# Shaping a nanobody against a bacterial endonuclease

The target is an endonuclease, or possibly one domain of it, from an unclassified Candidatus Omnitrophota bacterium. The site spans an exposed strand and the helices and loops around it. Every structure and binding outcome here is a computer prediction, with nothing measured.

Target sequence: MASWVVYIIEKRGHYYAGMTTDLPHRLRQHQVAVAKYAEAQPSRHAAAQRERQIKGWSRAKKERLWTAGGR

Starting nanobody: DVQLQASGGGSVQAGGSLRLSCVASQNISIFGSFGWYRQVPGSQRERVALIAGDYTFYAGSVEGRFTISRDNAKNSIYLQMNNLKPEDSAVYYCRANNSGAYWGQGTQVTVSS

Numbering runs sequentially along each chain, with no antibody scheme, and residues belong to the nanobody unless marked as the target's. Each round is compared with the working design, the best so far.

## Round 1: G32Y+D54K+R95S

Gly32 in CDR1 forms a backbone-to-backbone hydrogen bond with target Ala40, and Asp54 in CDR2 grazes target Ser3. Arg95 in CDR3 bonds to the backbone of target Arg64 and Thr67. Is this trio neutral for predicted binding?

No, it's highly detrimental, and no reliable complex emerges. Serine is probably too short to replace arginine, though any of the three could be responsible.

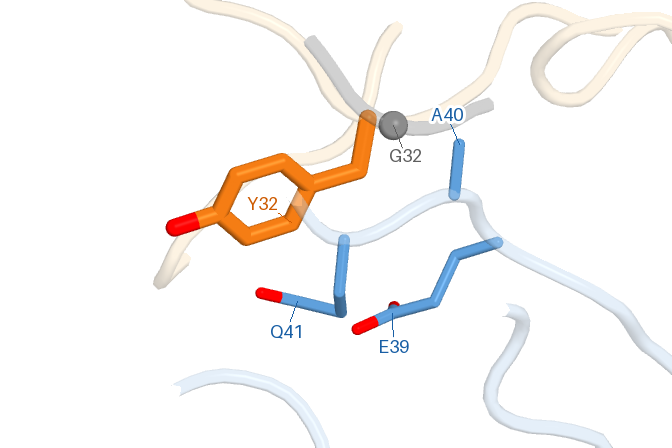
G32Y near target Glu39, Ala40 and Gln41, with the old side chain gray, the new one orange and the target blue. Each close-up shows one of several predicted models, with close polar atoms joined by dashes; the text counts only contacts that most of the models share.

## Round 2: I28L+L50F

Ile28 in CDR1 makes no lasting contact, while Leu50 in CDR2 rests on target Tyr37. Is predicted binding up, down or flat?

Up, and this becomes the working design. Leu28 stays clear, Phe50 covers target Tyr37 and Ala38, and Phe57 picks up target Ala35. The extra packing may help, but neither change is tested alone.

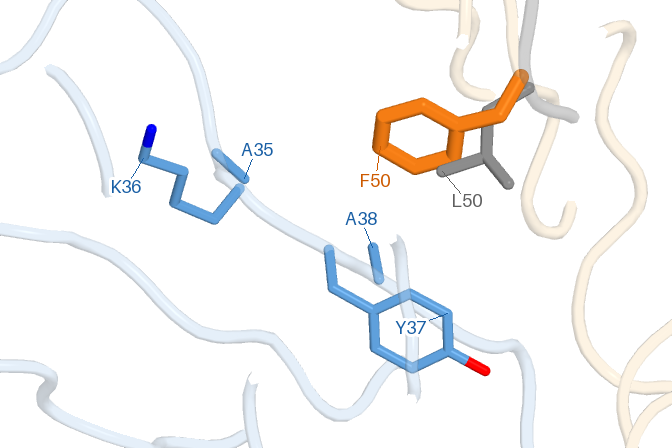
L50F beside target Ala35, Lys36, Tyr37 and Ala38.

## Round 3: F50I+R95V

Phe50 lies against target Tyr37 and Ala38, and Arg95 holds the backbone around target Arg64. Do we lose predicted affinity?

Yes, it falls sharply. Ile50 only skims the strand, Val95 merely brushes target Leu65, and the nanobody's own Tyr37 loses its bond to target Trp66. Valine's side chain cannot donate hydrogen bonds, which may loosen this end of the interface.

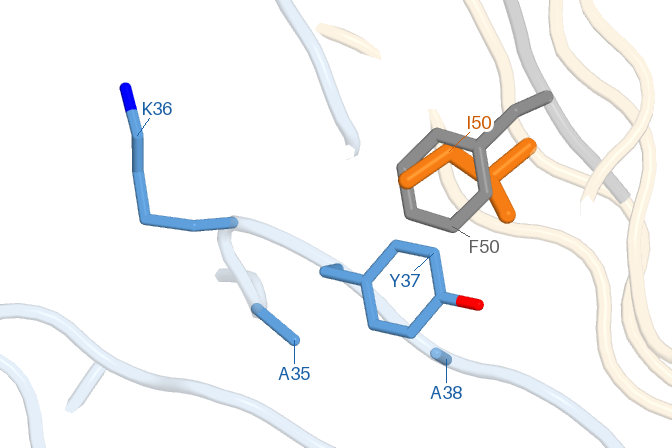
F50I alongside target Ala35 through Ala38.

## Round 4: Y55F+F57Q+N97T

In CDR2, Tyr55 packs on target Val5, Leu23 and Pro24 and bonds to nearby backbone, while Phe57 touches target Leu23 and Ala35. Asn97 in CDR3 bonds to target Tyr37 and Leu65. Is the variant predicted to be better, worse or tied?

Better, so all three carry forward. Phe55 sits on target Leu23, Pro24 and Leu27, a greasy patch suited to a ring. Gln57 packs on target Val34 and Ala35 and bonds to the latter's backbone. These gains may outweigh the bonds lost at 55, 95 and 97.

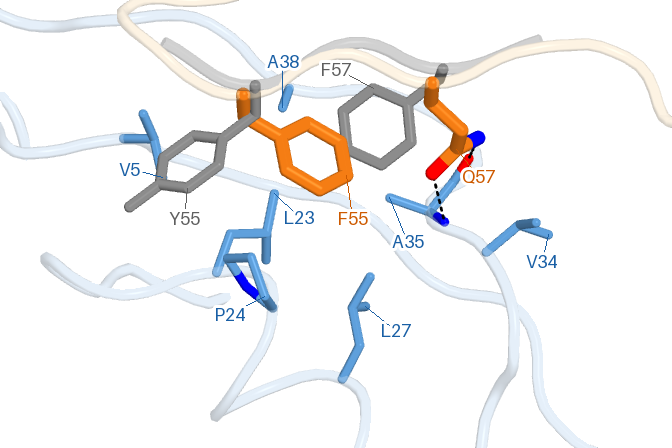
Y55F and F57Q among target Leu23, Pro24, Leu27, Val34 and Ala35.

## Round 5: G53Y+R95G

Gly53 in CDR2 lightly touches target Ala40, and Arg95 now bonds to the backbone of target Arg64 and Leu65. Does this pair make the modelled binder stickier?

No, much less sticky, with no convincing placement on the target. Tyrosine may crowd the strand, and glycine has nothing to replace arginine's bonds.

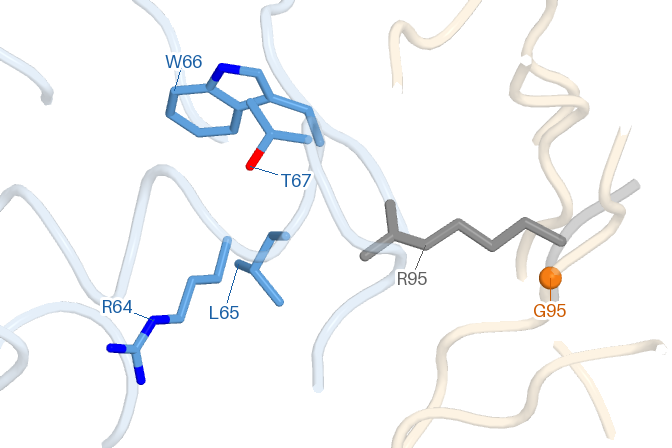
R95G near target Arg64, Leu65, Trp66 and Thr67.

## Round 6: G32E+G53A+N98Y

Gly32 pairs with target Ala40, Gly53 sits close by, and the backbone of Asn98 in CDR3 bonds to target Arg50. Does predicted binding stay the same?

No, it suffers badly. Tyr98 keeps its bond and Ala53 touches only lightly, but Glu32 comes away, and Ser33 and Ala52 both lose target Glu39. Phe31 settles on target Ala40 through Pro42, suggesting that CDR1 has shifted, perhaps partly through repulsion between the glutamates.

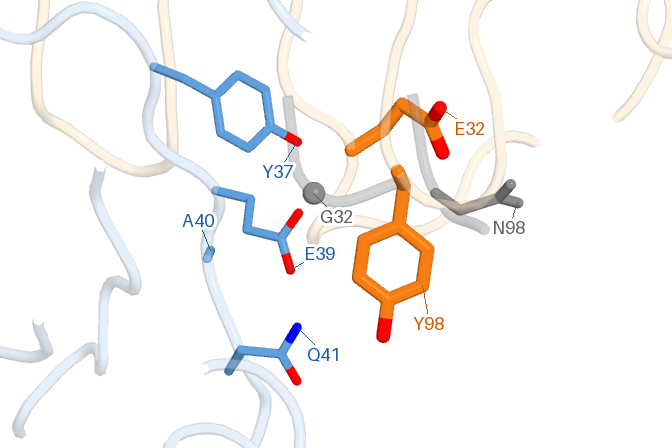
N98Y and G32E, with target Tyr37, Glu39, Ala40 and Gln41.

## Round 7: A52M+F55L+Q57L

Ala52 in CDR2 nestles against target Ala38 and Glu39, Phe55 covers the greasy patch, and Gln57 bonds to target Ala35. Which way does predicted binding move?

Far down, leaving no trustworthy pose. Methionine may not fit where alanine does, and the leucines give up a ring and a hydrogen-bonding amide.

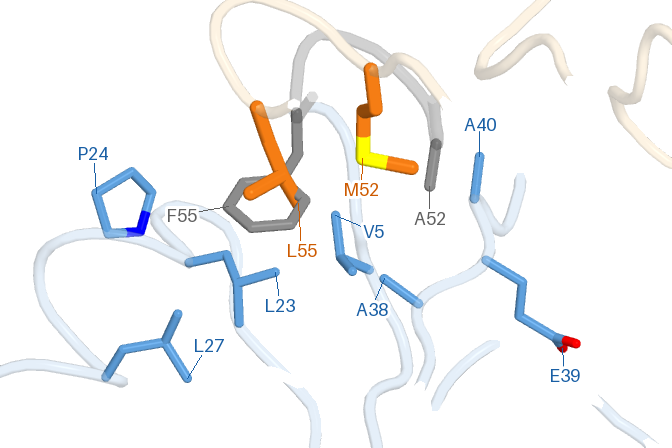
F55L and A52M near target Leu23, Pro24, Leu27, Ala38 and Glu39.

## Round 8: G32N+N98E

Gly32 and Asn98 use their backbones to hold target Ala40 and Arg50, respectively. Does replacing them cost predicted affinity?

Yes, a great deal. Asn32 keeps its bond, adds another and packs on target Glu39, while Glu98 only brushes target Arg50 despite their opposite charges. The lost bond may matter, but the contacts don't explain so large a drop.

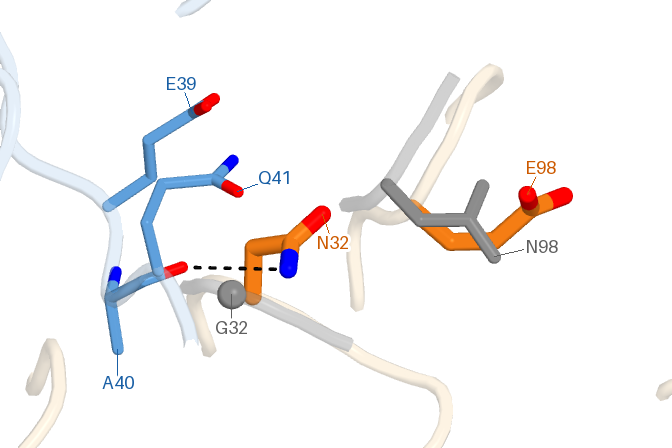
G32N and N98E, with target Glu39, Ala40 and Gln41.

## Round 9: F50D+A52G

Phe50 and Ala52 together cover target Tyr37 through Glu39. Better, worse or a tie in the prediction?

Much worse, and the complex can't be placed with confidence. Both changes remove nonpolar surface, and burying aspartate's charge is probably costly.

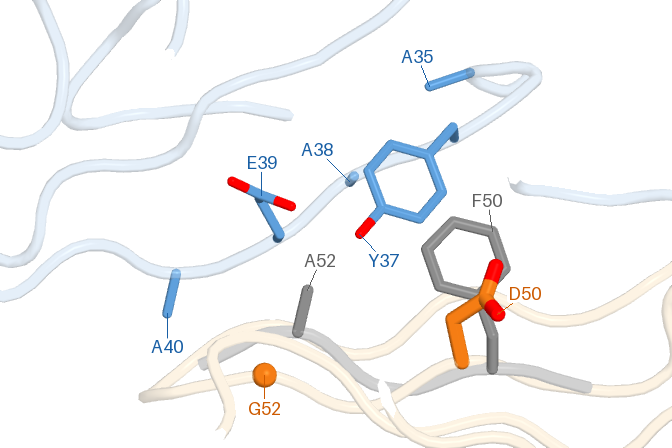
A52G and F50D along target Tyr37, Ala38 and Glu39.

## Round 10: G32Y+A52W

Gly32 meets target Ala40, and Ala52 touches target Ala38 and Glu39. Are two aromatic rings here expected to be stickier?

No, far less sticky, with no dependable binding pose. The chains probably run too close together for such bulk.

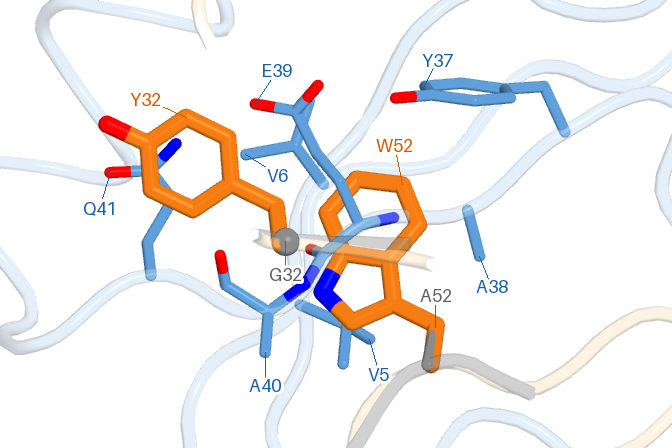
A52W and G32Y, laid onto the working design's pose near target Ala38 through Gln41.

## Round 11: F50L+F55Y

Phe50 rests on target Tyr37 and Ala38, and Phe55 on target Leu23, Pro24 and Leu27. Is restoring both original residues neutral for predicted binding?

Yes, about neutral, so the working design stays. Leu50 makes only light contact, while Tyr55 keeps the patch and adds target Ala38. Neither phenylalanine seems essential.

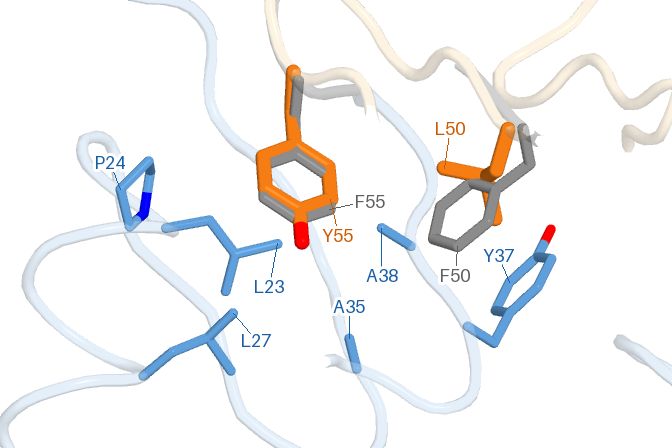
F55Y and F50L with target Leu23, Pro24, Leu27, Tyr37 and Ala38.

## Round 12: F50L+A101S

Phe50 still packs on target Tyr37 and Ala38, while Ala101 in CDR3 has no steady partner. Does predicted binding rise, fall or hold?

It rises, and both changes join the working design. Leu50 touches lightly and Ser101 makes no lasting contact, but Phe55 gains target Ala38 and Arg95 regains target Thr67. Any benefit is probably indirect, perhaps a subtle reseating of the loops.

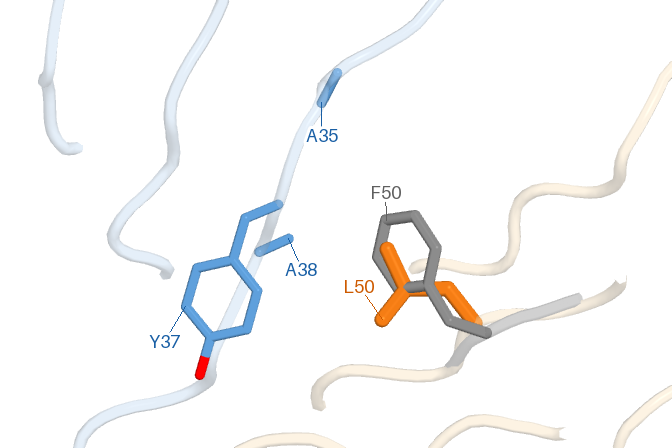
F50L beside target Ala35, Tyr37 and Ala38.

## Round 13: L28I+F55Y+N98G

Leu28 is away from the interface, Phe55 covers the greasy patch and target Ala38, and Asn98 bonds to target Arg50. Do we give up predicted affinity?

No, it's roughly kept, and the working design stands. Tyr55 packs as before, Thr97 gains a bond to target Tyr37, and Gly98 retains the link to target Arg50. That backbone link apparently needs no side chain.

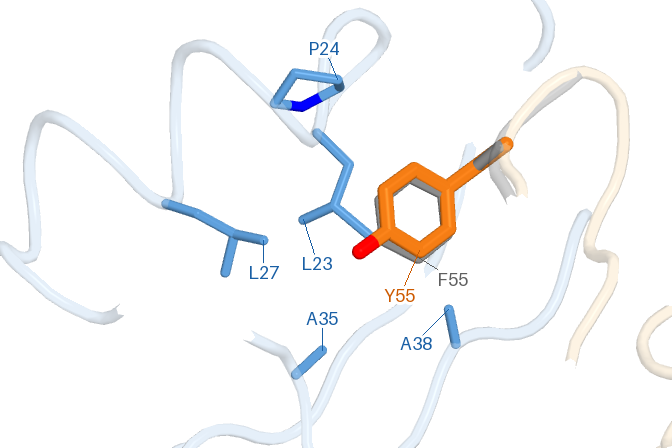
F55Y against target Leu23, Pro24, Leu27 and Ala38.

## Round 14: L50P+G53S+N98K

Leu50 skims target Tyr37 and Ala38, Gly53 grazes target Ala40, and Asn98 holds target Arg50. Is the prediction better, worse or level?

Far worse, with no credible complex. Proline could distort the nanobody's strand, serine may be cramped, and lysine brings positive charge toward an arginine.

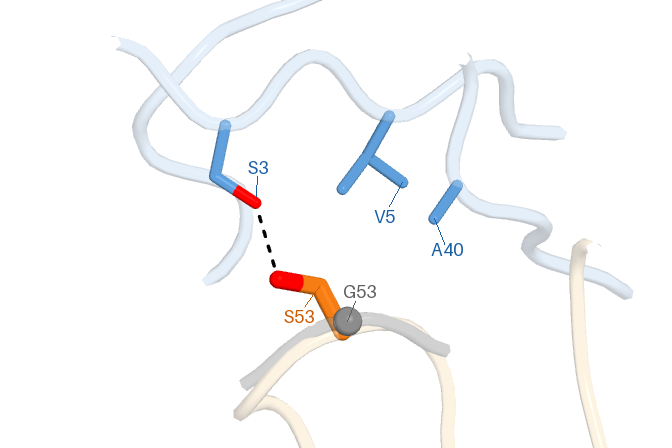
G53S near target Ser3, Val5 and Ala40.

## Round 15: R95W+N98Y

Arg95 bonds to the backbone of target Arg64, Leu65 and Thr67, and Asn98 to target Arg50. Does this pair make the nanobody stickier in the model?

No, less sticky. Trp95 packs on target Tyr37 instead, Tyr98 loses contact, and Phe31 moves onto target Ala40 through Pro42. The new packing apparently fails to repay the lost hydrogen bonds.

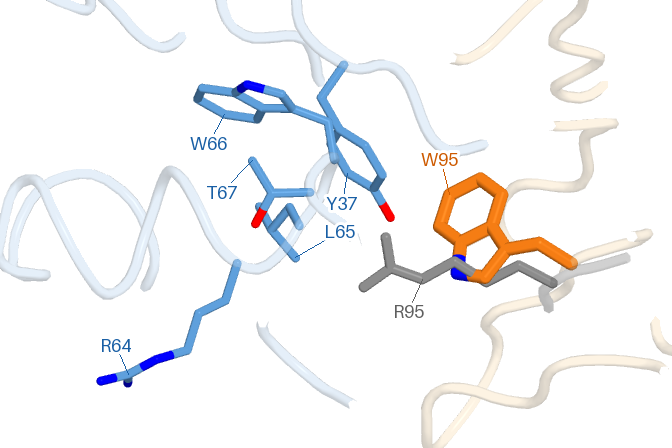
R95W with target Tyr37 and Arg64 through Thr67.

## Round 16: G32A+G53R+T97P

Gly32 and Gly53 flank target Ala40, while Thr97 brushes target Tyr37 and Leu65. Is predicted binding unaffected?

No, it's severely weakened, and no clear pose remains. Side chains replacing the glycines may crowd the strand, and proline may bend CDR3.

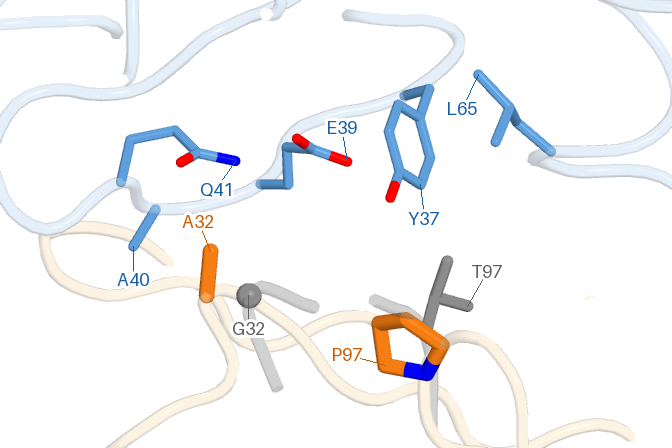
T97P and G32A, laid onto the working design's pose near target Tyr37, Ala40 and Leu65.

## What this target wants

The best design comes from round 12 and carries I28L+Y55F+F57Q+N97T+A101S. It has a confidently modelled interface and is predicted to bind far better than the start.

Final nanobody: DVQLQASGGGSVQAGGSLRLSCVASQNLSIFGSFGWYRQVPGSQRERVALIAGDFTQYAGSVEGRFTISRDNAKNSIYLQMNNLKPEDSAVYYCRATNSGSYWGQGTQVTVSS

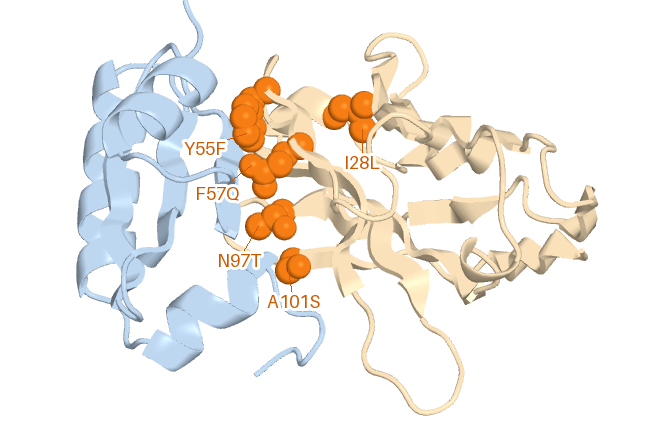
The final complex, with the target pale blue, the nanobody pale orange and changed side chains as orange spheres.

The predictions favor a close fit along the target's strand from Lys36 to Ala40. Gly32, Ser33 and framework Arg47 bond to its backbone, with small Ala52 and Gly53 alongside. Position 50 accepts leucine or phenylalanine. Position 55 suits phenylalanine or tyrosine over target Leu23, Pro24 and Leu27, and glutamine at 57 reaches the backbone of target Ala35.

At the other end, the predictions favor Arg95, whose long side chain bonds to the backbone of target Arg64, Leu65 and Thr67. Framework Tyr37 holds target Trp66, while Arg45 and Trp103 pack on target Ala68. Asparagine or glycine at 98 keeps the link to target Arg50.

Every variant replacing Gly32, Ala52, Gly53 or Arg95 is predicted to bind worse, as are those with charge or bulk at 98, or aspartate, proline or isoleucine at 50. These changes always come in combination, so treat them as patterns to avoid, with individual blame unsettled.